The binder covers a mostly helical surface of a DinB-like domain-containing protein from Bacteroidota. Exposed leucine and phenylalanine side chains lie there beside a cluster of histidines, with a short stretch of strand at one edge. Structures and binding effects here are model predictions, and experiments might show something different.

Target sequence: MHISSSISTRLQYQHKSLVDIIDGLTDEQARRQIIPGKWSIFEHIVHLQTYQHTFIKRIQQILTGETPSFPRYSAEADPLFLDNCERSIREIMQDMLTVRKAMAGEMLTFQDADYLKKGIHPHFGEMNILQWLNFFLLHEGHHLFASFKLAAALKNEAKNF

Starting binder: SEDDLILRLLYIMNRLVDTGDVEEAKREAAKLGYTYEEFQAAIRKILNNPLAGAIYADWYMRQ

Backbone model:
């Protein structure tokens, strides 16, 4: 197995920045939609947590070698996303950390041939597991930065009151 | 720069997968000189680049 150190490090640690991002926020603060009609930090985090479960399932299907084709993933259509929006931020973070540790541990053991196995993305077509993993990490990064901006705004609001 | 273009394409990718809005993705890709099919191919090529994540973080924070 020969994935880059950049991807390997991000797979193992990138999500942990959420611990720092939400530090000092209550559940109520995390649930506030600062921009009307846009997700709160809490929804970004739940989306990342629930998509992680979908990603793992997709990887397992790709590992069969059957080149599966996947439907579009929508957070708002995912029953897990809807159910988990009712849970505490602490519970969501614990699940994300636990599931990620297992997923990263497994993927770091994949053989080079495993990374060449393919699945069909609904928007981007045929991608191998290395491309799926880079996609996962880029998508996670996007929501992490959105969460960081929202957390900064919330902490500034609290100071001004 | 070429890094700015890659990063704008990745932003469109993230919007598309989260919203499912193919027409938005087509319009935004066209602003960068890409047909939708060229955009899709460019994304697959970028996903082979292990450094895209580090560069994307810096760009996104400036937006």

The binder's helix 1 lies against the target's Phe124, Phe135, Leu138 and His142, and its Asp18 hydrogen-bonds to the target's His47, His139 and His143. Helix 3 covers the target from Phe124 to Phe135, and helix 4 from Leu138 to Lys149. Each candidate carries replacements in the binder and is compared with the reference, the best design so far, which is initially the starting binder.

The first candidate changes Thr35 to Ser, in a loop with no stable contact, and Gly53 to Phe, where helix 4 grazes the target's Arg10 and Leu138. If the binder takes on both, its engagement will likely be impaired, so neither is kept. Phe53 packs against the target's Arg10, Gln14, Leu138 and Phe145, but the binder's Tyr56 loses the target's Leu138. The new ring may be crowding out a useful neighbor.

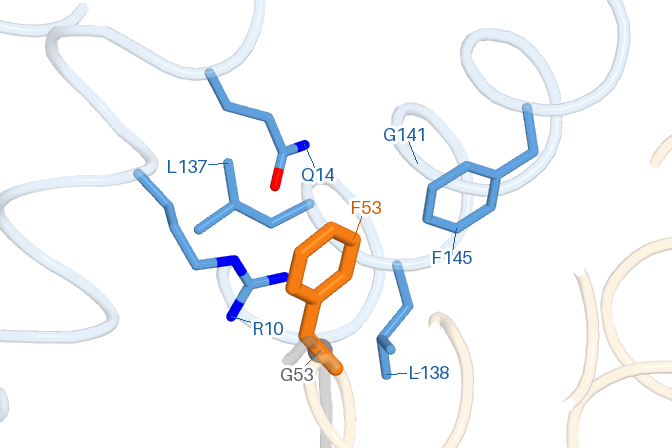
Gly53 to Phe near the target's Arg10, Gln14, Leu138 and Phe145, with the old side chain gray, the new one orange and target residues blue. Dashes in these pictures mark polar contacts in a single prediction; the text counts only contacts that most of the models share.

Gly53 to Phe next comes with Leu32 to Val, a helix 2 position with no lasting hold on the target. Applied to the reference, the pair is predicted to disfavor binding and is dropped. Val32 stays out of contact, while Phe53 settles as before and Tyr56 again leaves the target's Leu138. The same result with a different companion points toward the phenylalanine.

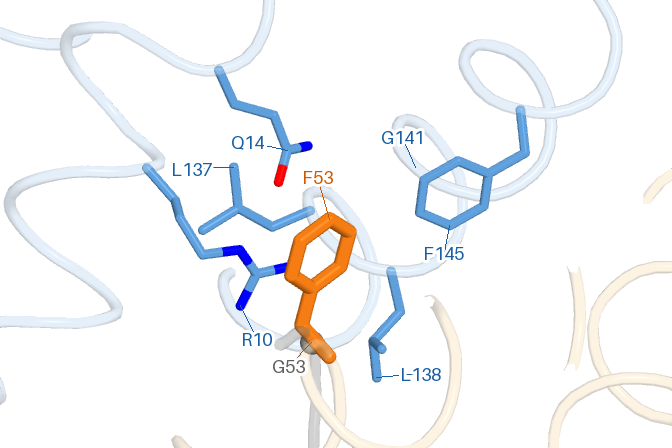
Gly53 to Phe among the target's Arg10, Gln14, Leu137, Leu138, Gly141 and Phe145.

Ala52 to Val and Tyr60 to Trp both fall in helix 4. Ala52 rests on the target's Leu138, while Tyr60 meets its His142 and Phe145 and makes a backbone hydrogen bond to its Lys149. The pair improves predicted binding and becomes the reference. Val52 stays on the target's Leu138, Trp60 shifts to its Leu144, Phe145 and Phe148, and Tyr56 gains a hydrogen bond to its Gly141 backbone. Larger nonpolar side chains plausibly cover this greasy surface better, though neither can be credited alone.

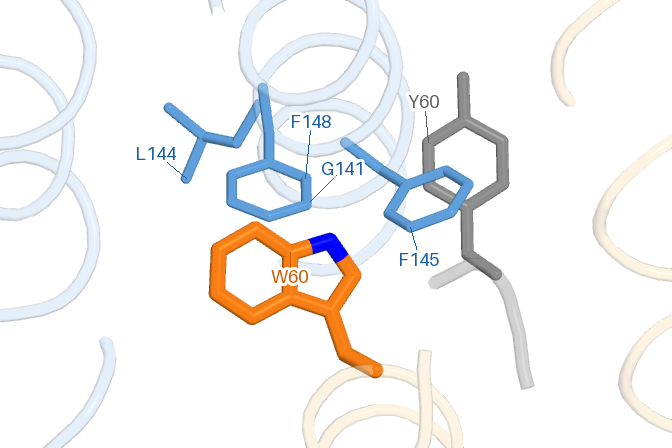
Tyr60 to Trp by the target's Gly141, Leu144, Phe145 and Phe148, with the old binder laid onto the new pose.

Another candidate changes Ile46 to Tyr, where helix 3 brushes the target's Asn134, and Val52 to Asn, over its Leu138. Introduced together, they compromise predicted affinity and are discarded. Tyr46 reaches the target's Leu138, but Asn52 loses it, and the binder's Asn49 gives up its backbone bond to the target's Asn134. A polar amide is probably a poor cover for leucine, and the tyrosine may also disturb the adjoining loop.

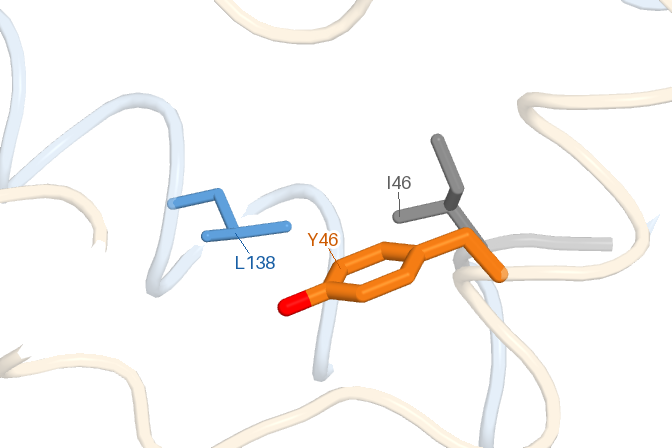
Ile46 to Tyr beside the target's Leu138.

Gly53 to Phe, here just touching the target's Arg10, is now combined with Trp60 to Tyr, which removes the indole from the target's Leu144, Phe145 and Phe148. Owing to these replacements, the modelled complex weakens, and the reference stands. Both new rings meet the target's Phe145, and Phe53 also packs on its Arg10. In helix 1, Tyr11 loses the target's His142 and Asp18 its His47, suggesting that bulk at position 53 shifts the binder's seating.

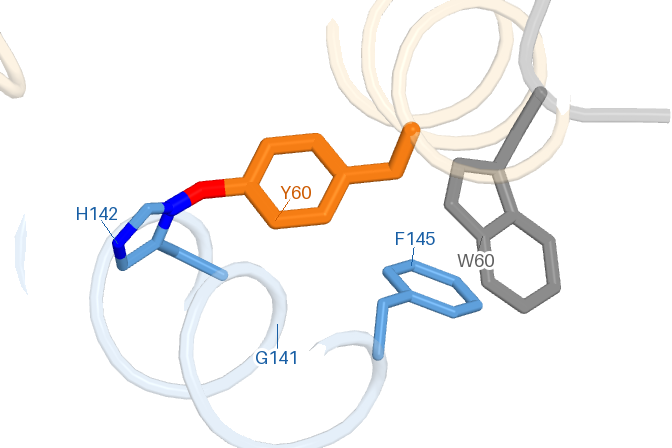
Trp60 to Tyr near the target's Gly141, His142 and Phe145, with the old binder laid onto the new pose.

Trp59 to Ile and Trp60 to Leu replace neighboring rings that both lie on the target's Phe145. Compared with the reference, this candidate is predicted to reduce affinity and is set aside. Ile59 makes no stable contact, and Leu60 retains only the target's Phe145. The smaller side chains probably leave too much of the nonpolar patch uncovered.

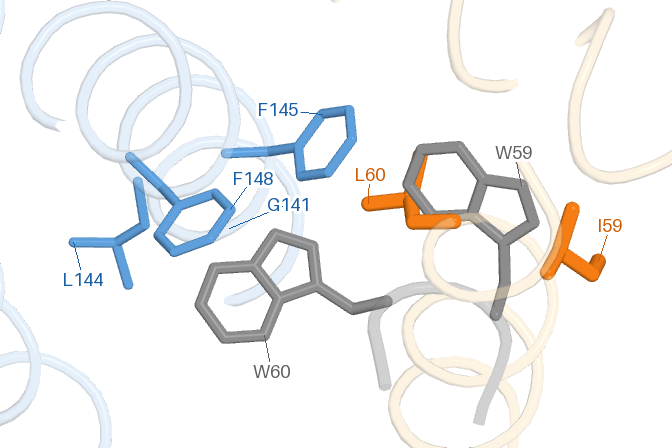
Trp60 to Leu and Trp59 to Ile by the target's Gly141, Leu144, Phe145 and Phe148.

Ile46 to Arg alters the position skimming the target's Asn134, and Gln63 to Arg alters the binder's terminal residue, which leans on the target's Phe145. With both, engagement will likely be impaired, and they are not retained. Arg46 remains marginal, Arg63 loses contact, and Tyr56 loses its bond to the target's Gly141. The added charges seem to find no partner to repay those losses.

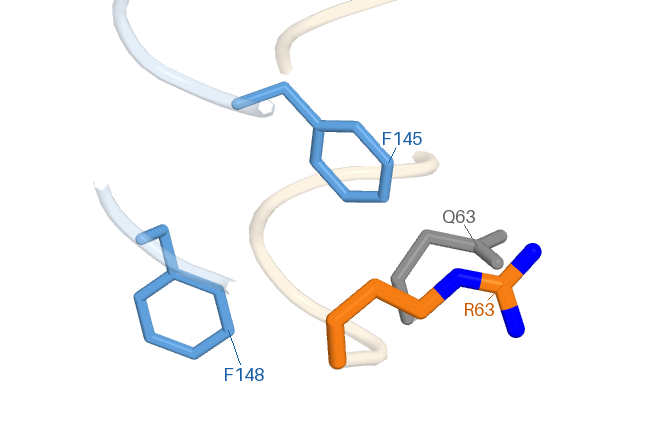
Gln63 to Arg near the target's Phe145 and Phe148.

The next replacements are Asn14 to Leu, against the target's His139 and His142, and Ala54 to Glu, at the fringe of its Ser6. Applied to the reference, they are roughly neutral for predicted binding and are not adopted. Leu14 packs on the same histidines and Glu54 hydrogen-bonds to the target's Ser6, but Asp18 loses its bonds to the target's His47 and His139. Gains and losses may cancel.

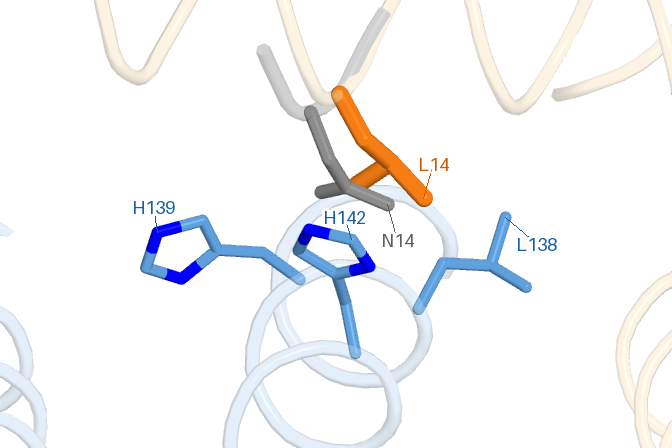
Asn14 to Leu beside the target's Leu138, His139 and His142.

Leu16 to His and Gln40 to Val both face the target's Phe124. Leu16 also touches the target's His123, whose backbone hydrogen-bonds with Gln40. The pair scarcely moves predicted binding, so the reference is unchanged. His16 keeps the leucine's partners, and Val40 keeps the packing without the hydrogen bond. This edge apparently accepts varied side chains as long as the target's ring stays covered.

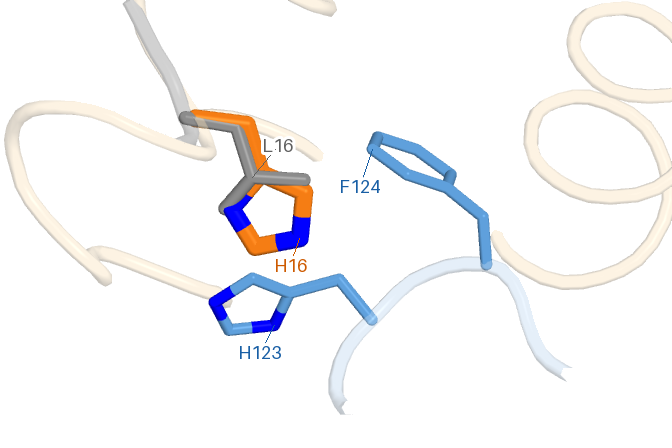
Leu16 to His against the target's His123 and Phe124.

In helix 3, Tyr36 to Ala removes a ring that only grazes the target's His123, and Leu47 to Gln replaces a side chain seated among its Met127, Gln131, Asn134 and Phe135. Introduced into the binder, they severely compromise predicted affinity and are rejected. No reliable bound arrangement emerges, so new contacts cannot be read. A polar group in the leucine's seat is the likelier cause, although Tyr36 could support the binder's fold.

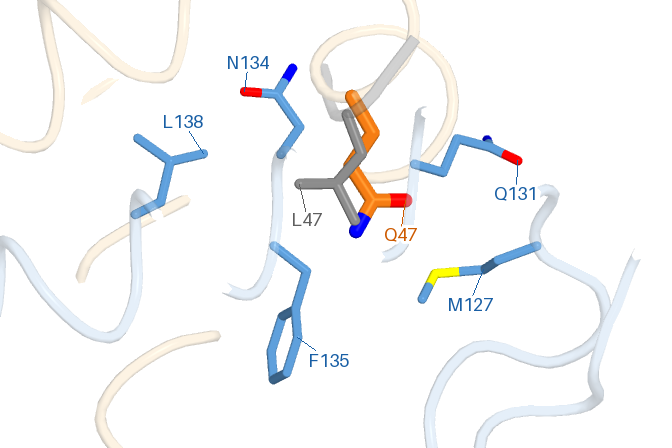
Leu47 to Gln among the target's Met127, Gln131, Asn134, Phe135 and Leu138, with the variant laid onto the earlier pose.

Leu7 to Gly changes a helix 1 residue with no stable target contact, and Trp60 to Tyr again takes the indole off the target's Leu144, Phe145 and Phe148. Owing to this pair, the modelled complex strengthens, and it becomes the reference, with Val52 retained. Tyr60 packs on the target's His142, Phe145 and Lys149, while Asn48 gains a hydrogen bond to its Gln131 and Pro50 regains its Ser6 and Ile7. Gly7 touches nothing on the target, so any contribution is presumably indirect. Tyrosine's success here casts further suspicion on Phe53 in their earlier pairing.

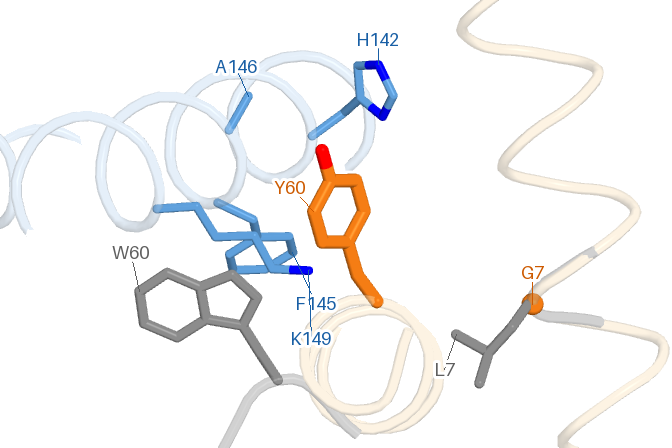
Trp60 to Tyr and Leu7 to Gly, with the target's His142, Phe145, Ala146 and Lys149 and the old binder laid onto the new pose.

Leu10 to Arg replaces a helix 1 residue resting on the target's Leu138, and Asn49 to Phe replaces a loop residue whose backbone bonds to its Asn134. Compared with the reference, the pair is predicted to reduce affinity sharply and is dropped. Both new side chains hardly reach those partners, and Asp18 loses the target's His47. A charge beside leucine is probably costly, though the altered loop may share the blame.

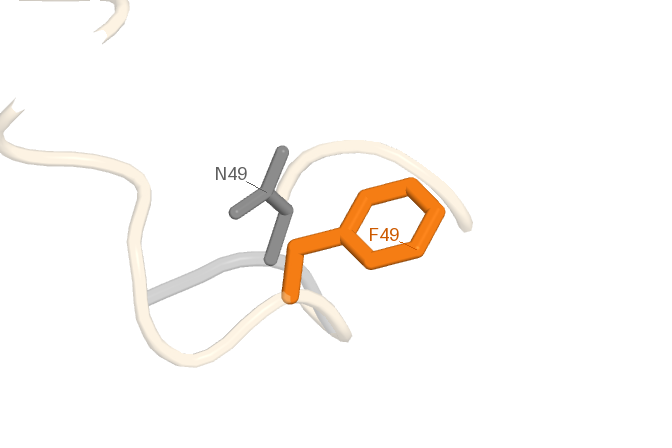
Asn49 to Phe, with no target residue near enough to be drawn.

Tyr11 to Asn takes a ring off the target's His142, and Leu47 to Arg revisits the seat between its Met127 and Phe135. If the binder takes on both, engagement will likely be greatly impaired, so the reference stays. The prediction yields no dependable binding mode. As with glutamine, a polar side chain at position 47 seems ill suited to the methionine and phenylalanine around it, but losing Tyr11 may contribute.

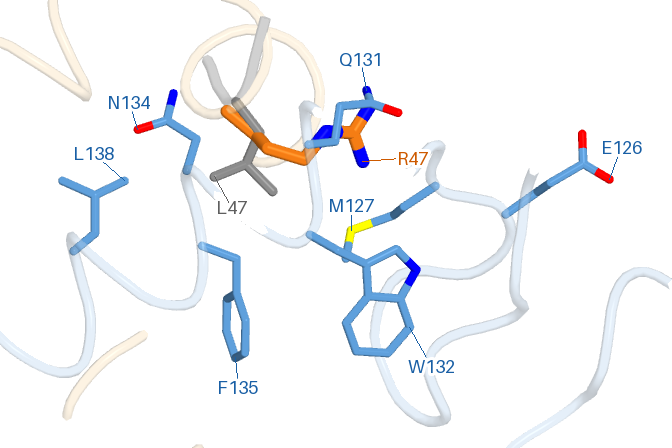
Leu47 to Arg among the target's Met127, Gln131, Trp132, Asn134 and Phe135, with the variant laid onto the earlier pose.

Leu47 to Met changes the same seat, alongside Pro50 to Asp in the loop touching the target's Ser4, Ser6 and Ile7. Applied to the reference, these are predicted to be about binding-neutral and are not carried forward. Met47 exchanges the target's Met127 for its Leu138 and keeps the other partners, while Asp50 reproduces the proline's contacts. This supports the idea that position 47 needs nonpolar bulk more than leucine's exact shape.

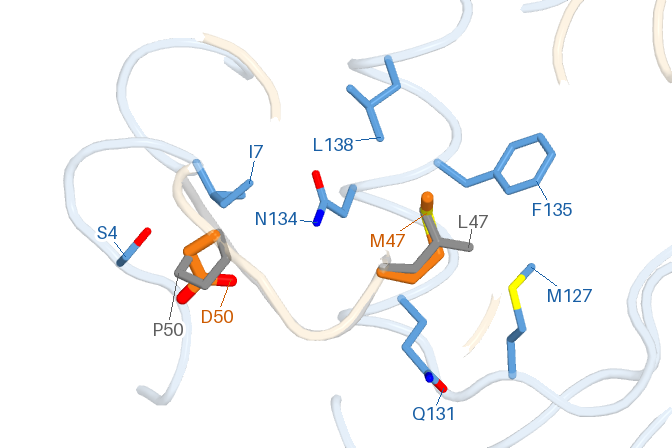
Leu47 to Met and Pro50 to Asp with the target's Ser4, Ile7, Met127, Gln131, Asn134, Phe135 and Leu138.

Val52 to Ala shrinks a side chain on the target's Leu138. With it comes Tyr56 to Phe, at a residue that packs on the target's Leu138, His142 and Phe145 and hydrogen-bonds to the histidine. Predicted binding hardly moves, and the reference keeps Val52 and Tyr56. Ala52 still meets the target's Leu138, and Phe56 its Leu138 and His142. Neither the hydroxyl nor the valine's extra bulk appears essential.

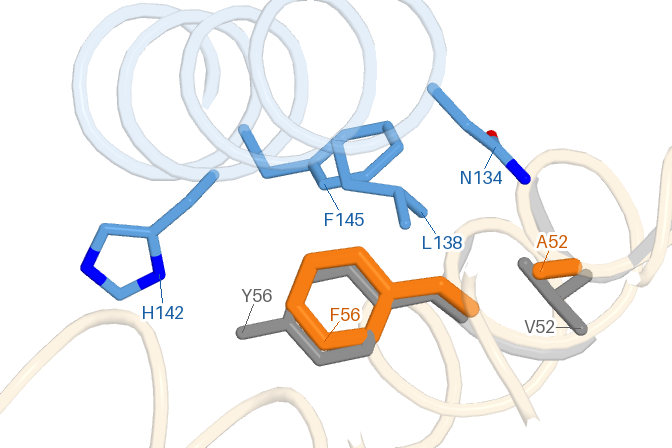
Tyr56 to Phe and Val52 to Ala by the target's Asn134, Leu138, His142 and Phe145.

Tyr56 to Phe is then paired with Leu10 to Arg, so both replaced residues are ones covering the target's Leu138. Introduced together, they give a severely compromised predicted affinity and are discarded. No trustworthy placement of the binder is found. Since Phe56 is tolerated in the preceding candidate and both arginine variants at position 10 fare badly, the charge is the probable cause.

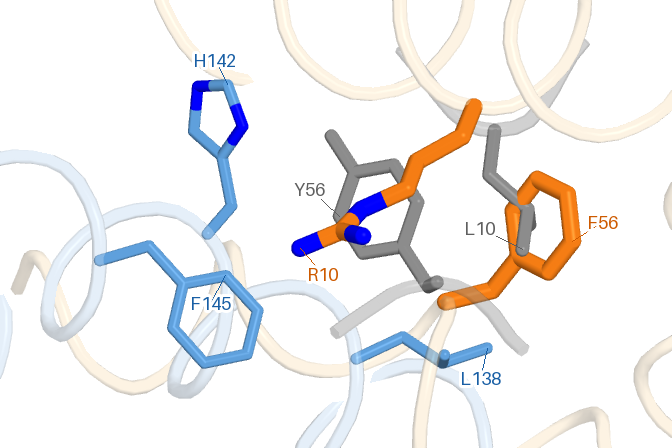
Tyr56 to Phe and Leu10 to Arg near the target's Leu138, His142 and Phe145, with the variant laid onto the earlier pose.

Gly53 to Asn adds a side chain where the binder skims the target's Arg10 and Leu138, and Tyr60 to Met removes the ring from its His142, Phe145 and Lys149. With these, the modelled complex holds about as before, and the reference is kept. Asn53 packs on the target's Arg10 and Leu138 and hydrogen-bonds to its Asn134 and Leu138 backbone. Met60 lies along its Gly141, His142 and Phe145. A modest polar residue may fit where phenylalanine crowds, though the two effects could offset each other.

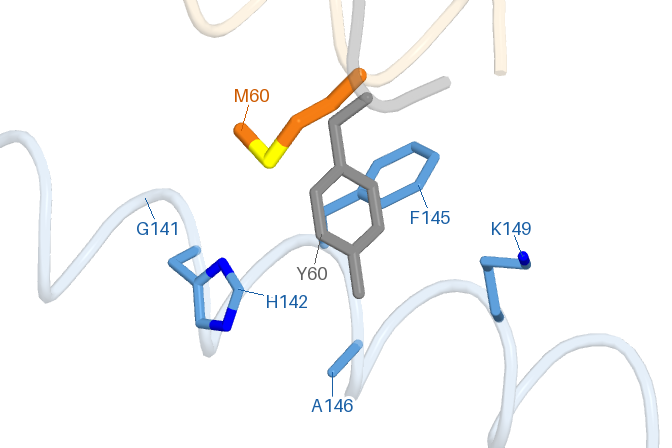
Tyr60 to Met along the target's Gly141, His142, Phe145, Ala146 and Lys149.

Phe39 to Arg replaces a helix 3 ring packed on the target's Phe124, and Tyr60 to Ile again changes the residue over its His142, Phe145 and Lys149. Compared with the reference, the pair is predicted to reduce affinity and is not kept. Arg39 makes no stable contact, and Leu16 also loses the target's Phe124. Ile60 packs only on the target's Phe145, with a backbone bond to its Lys149. Thinner nonpolar cover at either end could explain the decline.

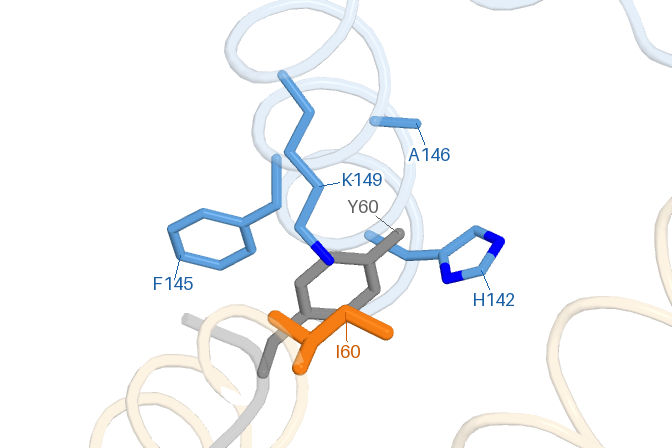
Tyr60 to Ile beside the target's His142, Phe145, Ala146 and Lys149.

The best design overall is the reference produced by Leu7 to Gly and Trp60 to Tyr. It differs from the start only by Leu7 to Gly and Ala52 to Val, yet is predicted to bind far better, with a confidently modelled interface. Its contacts closely resemble the starting ones and do not explain so large a gain.

Final binder: SEDDLIGRLLYIMNRLVDTGDVEEAKREAAKLGYTYEEFQAAIRKILNNPLVGAIYADWYMRQ

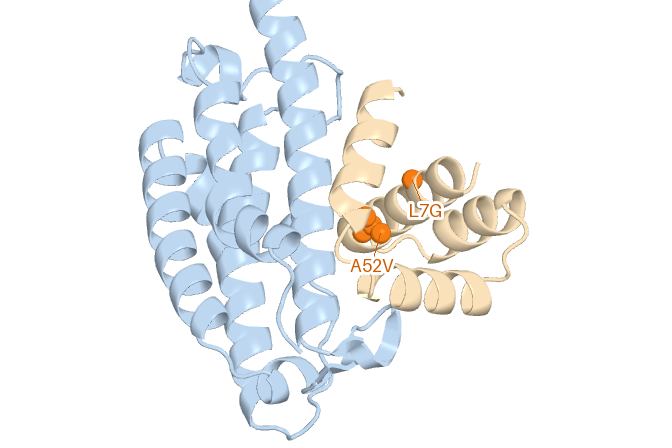
The final complex, with the target pale blue, the binder pale orange and the side chains that differ from the start as orange spheres.

Against this target, the predictions favor continuous nonpolar cover over its Phe124, Phe135, Leu138 and Phe145. Binder positions 10 and 47 appear most demanding, with leucine at 10 and leucine or methionine at 47. The stronger models also keep phenylalanine at 39, alanine or valine at 52 and an aromatic ring at 56. Position 60 suits a side chain with reach, such as tyrosine, tryptophan or possibly methionine, while candidates with leucine or isoleucine there fall behind. Asp18 supplies the main polar link to the target's histidines, though it is never replaced and its importance is untested. Binder positions 14, 16, 40 and 50 look permissive. The predictions argue against arginine at 10, glutamine or arginine at 47 and phenylalanine at 53, and less firmly against arginine at 39 or asparagine at 52. Because replacements come in pairs, each of these single-position preferences remains an inference.